The target is RPB9, a subunit of DNA-directed RNA polymerase II from Saccharomyces cerevisiae. The site spans its N-terminal loop and strands, a central stretch of helix and loop, and strands nearer the C-terminus.

Target sequence: MTTFRFCRDCNNMLYPREDKENNRLLFECRTCSYVEEAGSPLVYRHELITNIGETAGVVQDIGSDPTLPRSDRECPKCHSRENVFFQSQQRRKDTSMVLFFVCLSCSHIFTSDQKNKRTQFS

Starting design, a 75-residue minibinder with four helices: PYPEARMVYDFLLEYGISEERSYFVAHNIRVFQETKDKRVKKRALANLLEFVEKVEKDFIAQWIYLIIEELIENQ

Co-folded model of the target and the binder:
């Protein structure tokens, strides 16, 4: 597995860091202050779009889609804590960070911009 | 398990990404690595790419994109 990068000097794991001046990704060693660039050919864009289809298909298969994580938020309609959630599928200038939750019991859709939210990764 | 998913989750939290969004990213990394179903792998990658497009800071987008490339190369 090559997802991790390691310090050339001390072999500790490198951590991603922002180079604010050049708006780029650096990898730094937190032990010995070694820093390296991520590499020049890596490109990111707001136009980086997948062709796997639209959100509509997700709704029909939502309970069996393994890519959708579960949360313990309470459905405001039926009070079930069985739901899945995903990011907004809008590609336009709406850069909302709102999450969409779908209740597995009653199919009600609710959002993360509600007053209370509780999700843990553990 | 897959230490990459946990590492990504922890770093996203450190850089100000909400817990639920960080979990969404980590979950899809883990799913990609665990599944044998090519359709599921494809969907996990799509979910990760959507995060890359929408995330607030460019260096995070670059970092997750690097992870996506590594996932593809190692499958």
């Amino acid at each position: 597995m090559t997802t991790f990068r390691f310090c050339r000097d001390c072999n500790n794991m490198l951590y991603p860091r922002e180079d604010k001046e050049n708006n780029r990704l650096l990898f730094e060693c937190r032990t010995c202050s070694y820093v390296e660039e991520a590499g020049s050919p890596l490109v990111y864009r707001h136009e980086l779009i997948t062709n796997i289809g639209e959100t509509a298909g997700v709704v029909q298969d939502i309970g069996s889609d393994p890519t959708l994580p579960r949360s313990d938020r309470e459905c405001p309609k039926c009070h079930s804590r069985e739901n899945v959630f995903f990011q907004s599928q809008q590609r336009r200038k709406d850069t909302s960070m709102v999450l969409f939750f779908v209740c597995l019991s009653c199919s009600h859709i609710f959002t993360s911009d509600q007053k209370n939210k509780r999700t843990q990764f553990s | 398990p897959y230490p990459e998913a946990r590492m990504v989750y922890d770093f996203l939290l450190e850089y100000g990404i909400s817990e639920e969004r960080s979990y969404f990213v980590a979950h899809n990394i883990r799913v990609f690595q665990e599944t044998k179903d090519k359709r599921v792998k494809k969907r996990a990658l799509a979910n990760l790419l959507e995060f890359v497009e929408k995330v607030e800071k460019d260096f995070i987008a670059q970092w997750i994109y690097l992870i996506i490339e590594e996932l593809i190369e190692n499958q």

All structures and binding effects described here are computed, not measured. Each trial makes one or more swaps in the reference, the best design up to that point, and is compared with it.

## Trial 1: E70L

If we introduce E70L, we expect steady binding. In helix 4, binder Glu70 rests against target Thr2 and Thr3, whereas leucine reaches only Thr3. Neither the charge nor the Thr2 contact appears essential, and the starting design remains the reference.

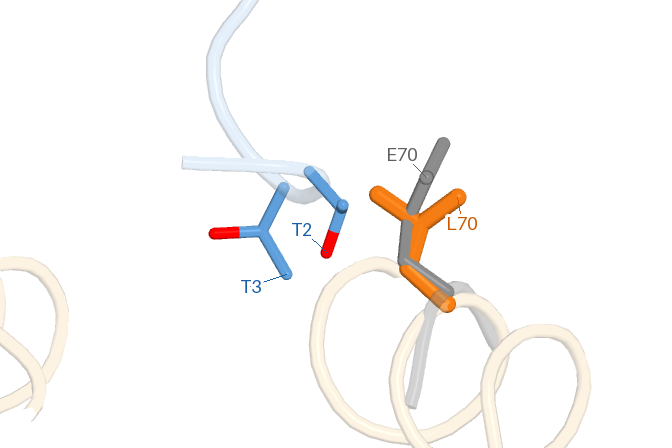
E70L beside target Thr2 and Thr3, with the old side chain in gray, the new one in orange and target residues in blue. These views use one predicted model apiece and draw its polar contacts as dashes; the text goes by what most predictions agree on, which may be fewer bonds.

## Trial 2: E69P

The binder with E69P should bind less avidly than the reference. Neither side chain keeps a stable contact with the target. Proline lacks the amide hydrogen a helix needs, so it may distort helix 4 and disturb the interface indirectly. Glu69 stays in the binder.

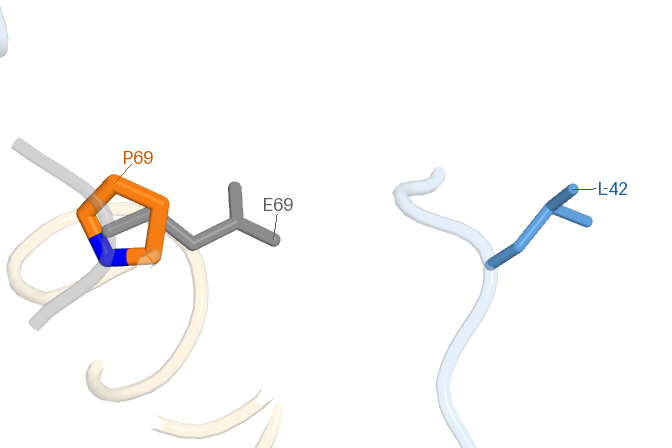
E69P, shown with target Leu42.

## Trial 3: D58R

The D58R variant is predicted to bind about as well as the reference. Binder Asp58, in helix 4, touches and hydrogen-bonds to target Asn23, and arginine bonds to that residue's backbone. Preserving a polar link may be why the charge reversal is tolerated. The swap is not kept.

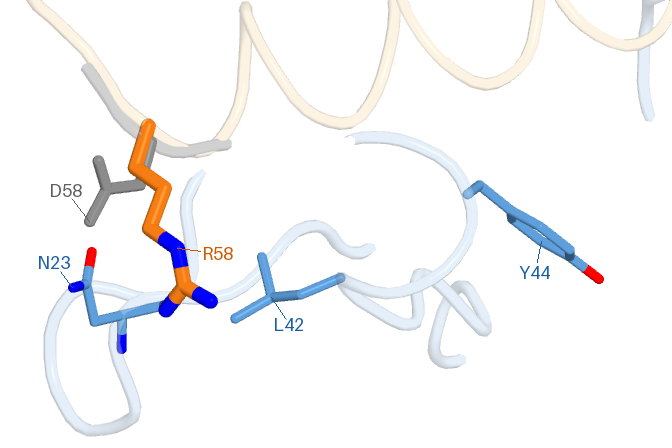
D58R with target Asn23, Leu42 and Tyr44.

## Trial 4: N47Q

According to the prediction, N47Q makes the binder far worse at holding the target. Binder Asn47, in helix 3, hydrogen-bonds to target Thr67. The glutamine variant cannot be placed reliably on the target, so its contacts are unknown. The same amide sits one methylene farther out, which suggests that reach is critical here. Asparagine is retained.

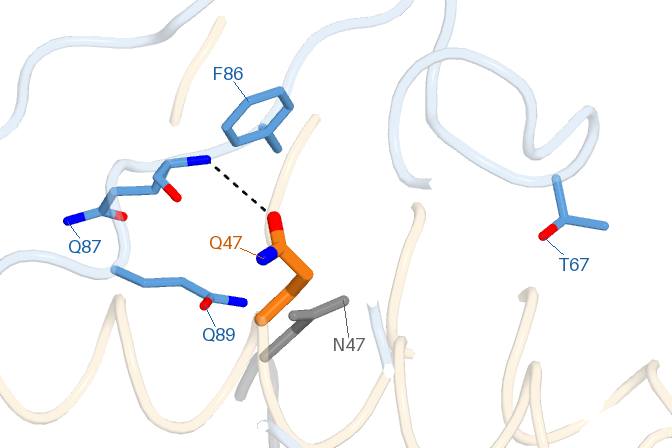
N47Q with target Thr67, Phe86, Gln87 and Gln89.

## Trial 5: V31R

With V31R, we expect looser binding. Binder Val31, in helix 2, lies against target Pro66 and Thr67, while arginine meets only Pro66. A compact nonpolar group probably fits this loop better than a long, charged one, and the swap is dropped.

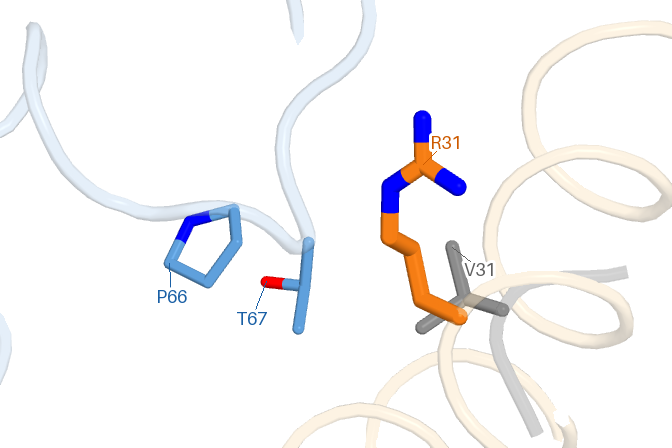
V31R beside target Pro66 and Thr67.

## Trial 6: F24Y

The binder with F24Y should bind as avidly as the reference. Either ring, projecting from helix 2, sits against target Pro69, Phe85, Phe86 and Gln87. The patch seems to accommodate the added hydroxyl without benefiting from it, so the reference is unchanged.

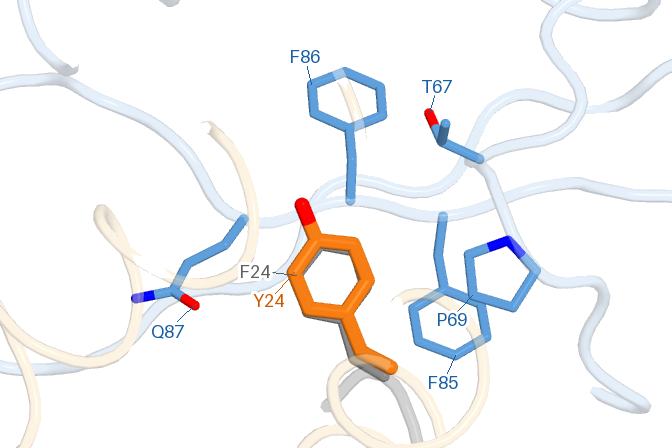
F24Y among target Thr67, Pro69, Phe85, Phe86 and Gln87.

## Trial 7: Y9M+A44N

The Y9M+A44N variant is predicted to bind less avidly than the reference. Binder position 9, in helix 1, has no lasting target contact before or after. In helix 3, binder Ala44 grazes target Thr67, and asparagine makes no stable contact. Elsewhere, binder His27 loses its hydrogen bond to the backbone of target Pro66. The cost cannot be assigned to either swap, and both are discarded.

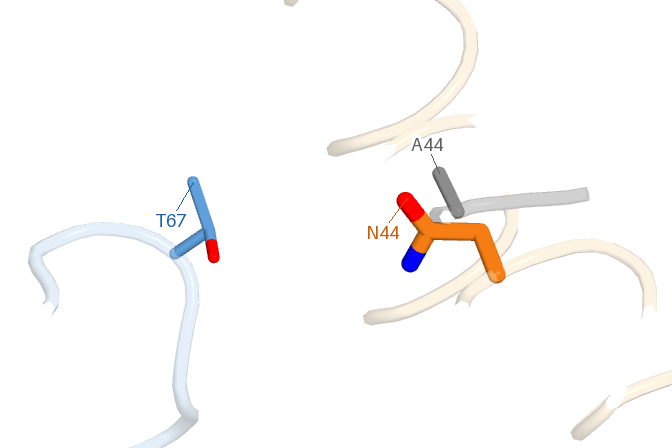
A44N, shown with target Thr67.

## Trial 8: N74L

According to the prediction, N74L leaves the binder no better or worse at holding the target. Binder Asn74, late in helix 4, only brushes target Met1 and Thr2, whereas leucine settles against both and Thr3. Losses elsewhere, including the contact of binder Phe24 with target Gln87, may offset this. The swap is not adopted.

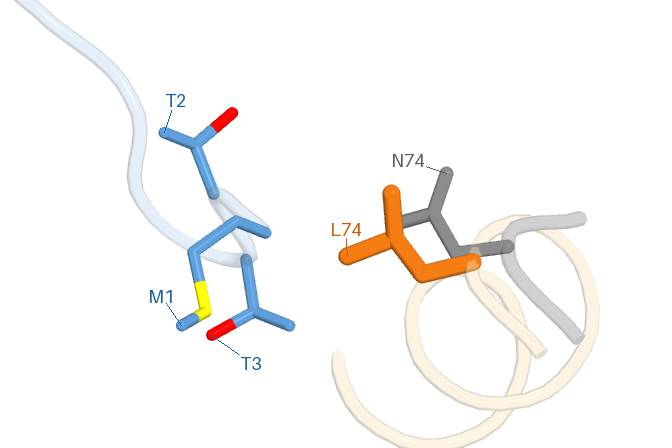
N74L beside target Met1, Thr2 and Thr3.

## Trial 9: A46H

If we introduce A46H, we expect slightly tighter binding. Binder Ala46, in helix 3, touches target Ile52, while histidine reaches Ile49 and Thr55 instead. The larger, partly polar ring plausibly covers more of this mixed surface. A46H is carried into the reference.

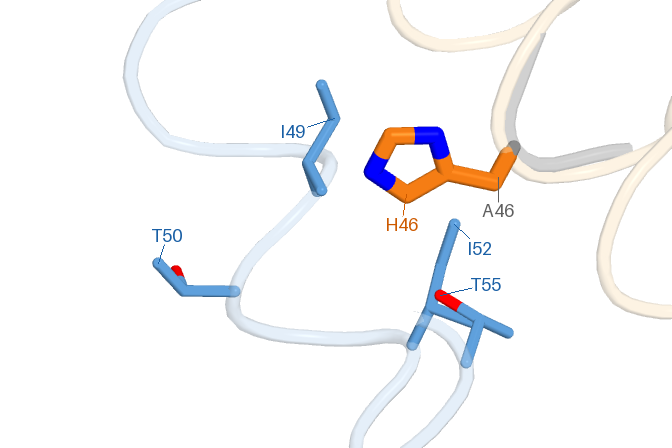
A46H with target Ile49, Thr50, Ile52 and Thr55.

## Trial 10: R39F

The binder with R39F should bind less avidly than the reference. Neither residue at this helix 3 position engages the target steadily, so direct contacts do not explain the result. Elsewhere, binder Glu14 loses its salt bridge to target Arg30, and binder His46 leaves target Thr55. Arginine stays.

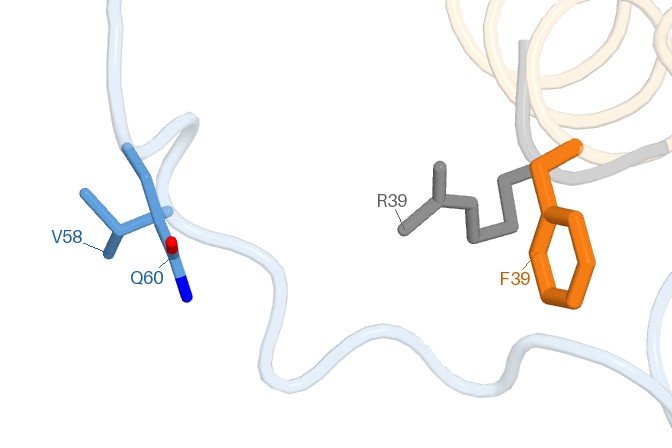
R39F, shown with target Val58 and Gln60.

## Trial 11: E50N

The E50N variant is predicted to bind slightly more avidly than the reference. Binder Glu50, in helix 3, lies against target Ile49, while asparagine hydrogen-bonds to the backbone of target Ser88. Trading a charge beside a hydrophobic residue for a neutral amide with a bonding partner may account for the gain. The reference now carries A46H+E50N.

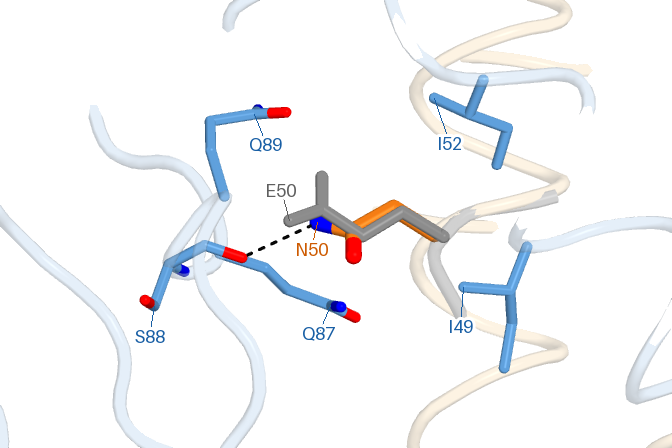
E50N with target Ile49, Ile52, Gln87, Ser88 and Gln89.

## Trial 12: Y23W

According to the prediction, Y23W makes no difference to the binder's hold. In helix 2, tyrosine and tryptophan both lean on target Pro69 and Phe85. The larger ring finds no further partner, suggesting that tyrosine already covers the patch. The reference stands.

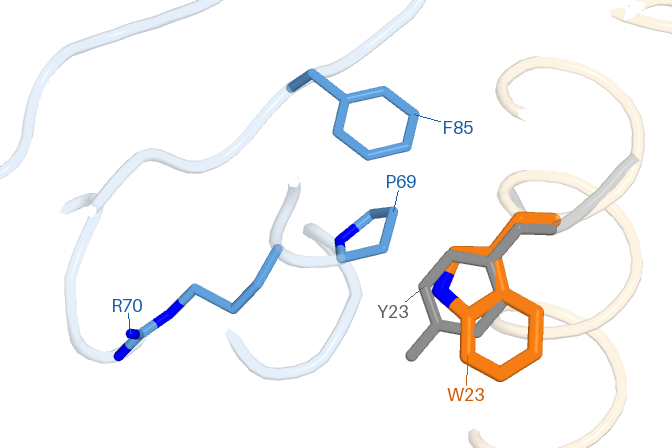
Y23W beside target Pro69, Arg70 and Phe85.

## Trial 13: K54D

If we introduce K54D, we expect looser binding. Binder Lys54, in helix 3, hydrogen-bonds to the backbone of target Ser88 and Gln90. Aspartate instead bonds to target Gln87 and touches Ser96, while binder Phe24 loses target Phe85 and Gln87. A short carboxylate cannot donate hydrogen bonds to backbone carbonyls as lysine can, which may explain the decline. The swap is rejected.

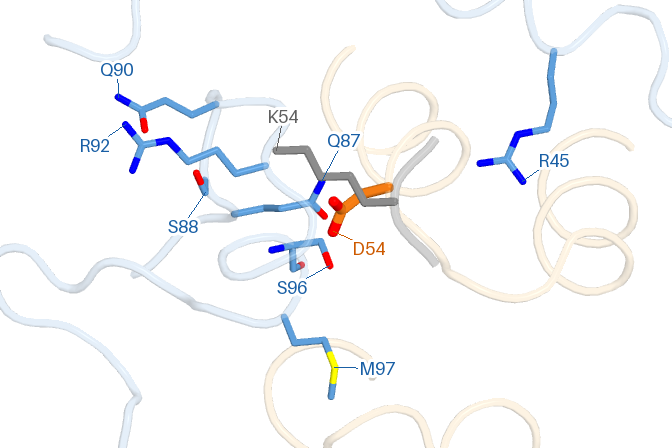
K54D with target residues including Gln87, Ser88, Gln90 and Ser96.

## Trial 14: K54N

The binder with K54N should bind slightly less avidly than the reference. Asparagine keeps a bond to the backbone of target Gln90, bonds to Ser96 and touches Met97, but gives up the Ser88 bond. As a neutral donor, it seems to replace lysine more fully than aspartate does, though still incompletely. The binder keeps Lys54.

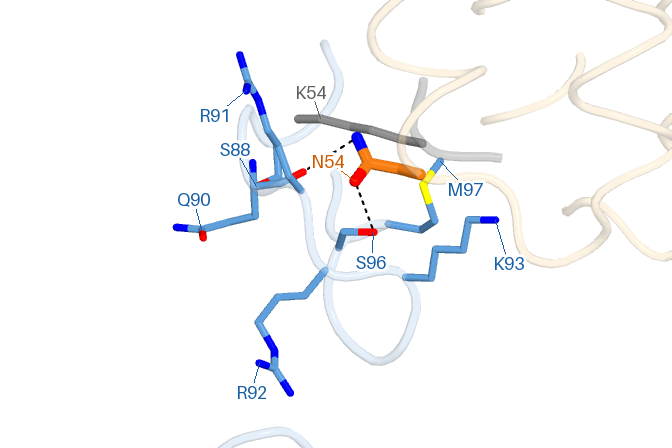
K54N with target residues including Ser88, Gln90, Ser96 and Met97.

## Trial 15: D58E

The D58E variant is expected to bind about as well as the reference. In the current reference, binder Asp58 bonds to target Asn23 and forms a salt bridge with target Arg45. Glutamate preserves the bridge and trades Asn23 for target Leu42. Since arginine is also tolerated in the starting design, this position appears permissive. Aspartate remains.

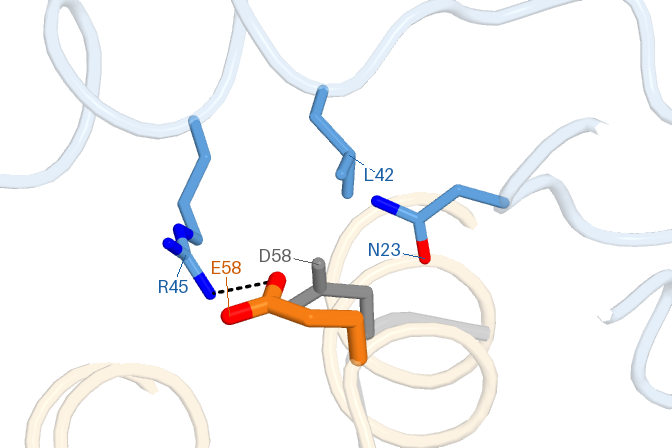
D58E with target Asn23, Leu42 and Arg45.

## Trial 16: E4L+W63F

According to the prediction, E4L+W63F makes the binder better at holding the target. In helix 1, binder Glu4 touches target Thr3 and Phe4, and leucine keeps only Phe4. In helix 4, binder Phe63 retains tryptophan's contacts with target Pro16, Leu25 and Phe27 and adds Phe4.

The binder also shifts on the target: its Met7 leaves target Phe4 for Tyr15 and Pro16, and its Phe11 reaches target Leu25. A smaller ring and the removal of a charge may let these hydrophobic surfaces fit more closely, although neither swap is tested alone. Both enter the reference.

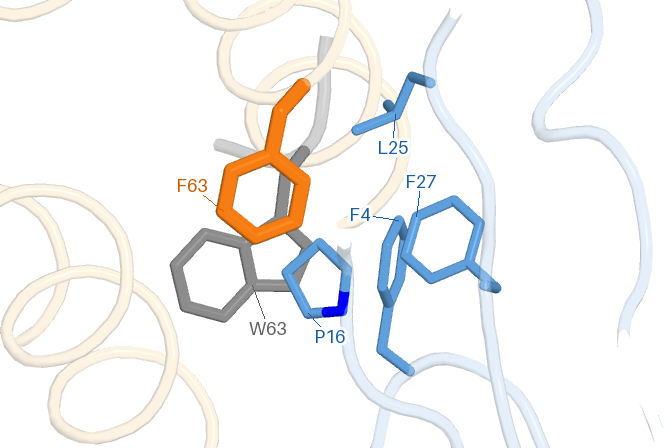
W63F among target Phe4, Pro16, Leu25 and Phe27.

## Trial 17: P3L+Y15R

With P3L+Y15R, we expect much looser binding. Binder Pro3 touches target Met1, a contact that leucine does not sustain. Binder Tyr15 lies against target Glu18 and bonds to its backbone, whereas arginine merely skims target Pro16. Binder Met7 also loses target Met13, Tyr15 and Pro16, suggesting that helix 1, which carries both swaps, is partly unseated. Their effects cannot be separated, and neither is kept.

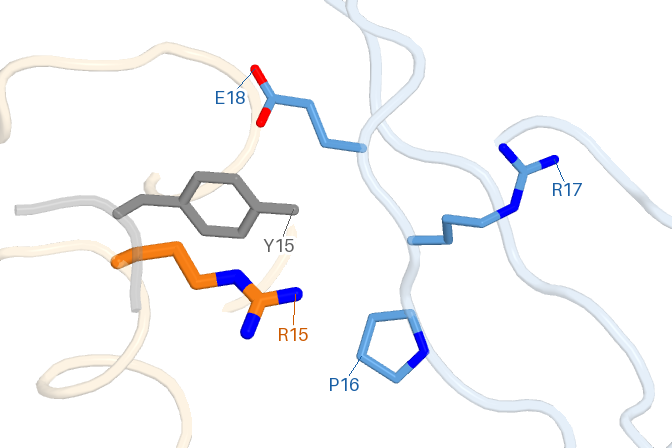
Y15R beside target Pro16, Arg17 and Glu18.

## Trial 18: F59H

The binder with F59H should bind far less avidly than the reference. Binder Phe59, in helix 4, rests on target Glu18 and Leu25. Histidine keeps both contacts and even hydrogen-bonds to Glu18, so the local contacts do not explain so large a drop. One possibility is that a polar ring is costly to bury beside Leu25. Phenylalanine is retained.

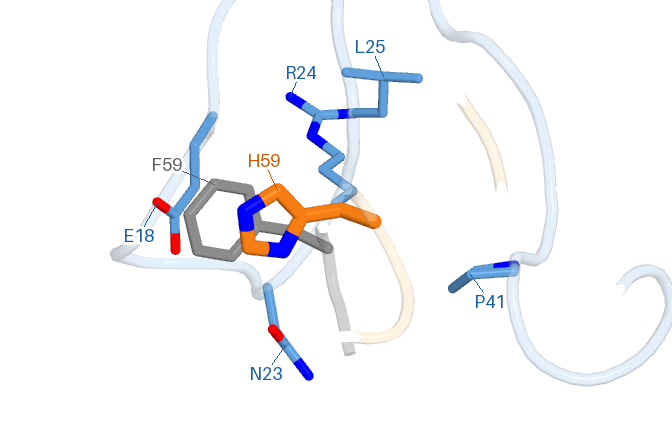
F59H with target Glu18, Asn23, Arg24, Leu25 and Pro41.

## Trial 19: P1S

The P1S variant is predicted to bind about as well as the reference. At the binder's N-terminus, proline and serine alike make only glancing contact with target Met1. The position appears peripheral, and the swap is not carried forward.

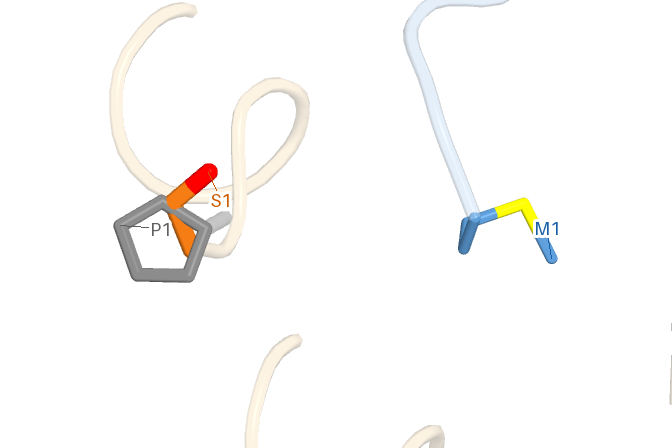
P1S, shown with target Met1.

## The resulting design

The best design overall carries E4L+A46H+E50N+W63F. It is predicted to bind far better than the starting design, with moderate confidence in the modelled interface.

Final sequence: PYPLARMVYDFLLEYGISEERSYFVAHNIRVFQETKDKRVKKRALHNLLNFVEKVEKDFIAQFIYLIIEELIENQ

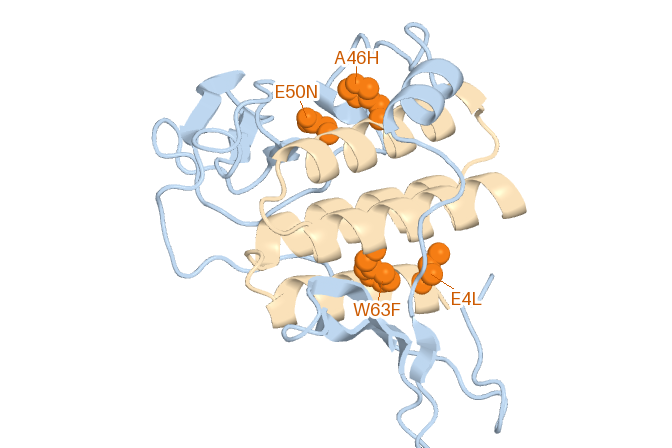
The final complex, with the target in pale blue, the binder in pale orange and side chains that differ from the start as orange spheres.

## What the target wants from a binder

The predictions favor a hydrophobic face on helices 1 and 4 against target Phe4, Pro16, Leu25 and Phe27. Binder Leu4 and Phe63, favored as a pair, form it with Met7, Phe11, Phe59 and Leu66, while binder Tyr15 bonds to the neighboring target backbone. On helix 2, they favor aromatic rings at binder positions 23 and 24 against target Pro69 and Phe85, and compact Val31 beside target Pro66.

On helix 3, they favor hydrogen-bonding side chains of suitable length: binder Asn47 for target Thr67, and binder Asn50 and Lys54 for the target backbone around Ser88. Binder His46 brings a small predicted gain, though it has no steady contact in the final model.

Changes to avoid in the binder are glutamine at 47, histidine at 59, arginine at 31, aspartate or, less severely, asparagine at 54, and the pairs P3L+Y15R and Y9M+A44N. Proline at 69 and phenylalanine at 39 also weaken predicted binding despite lacking stable target contacts. Positions 1, 58, 70 and 74 tolerate the swaps tried, without a predicted gain.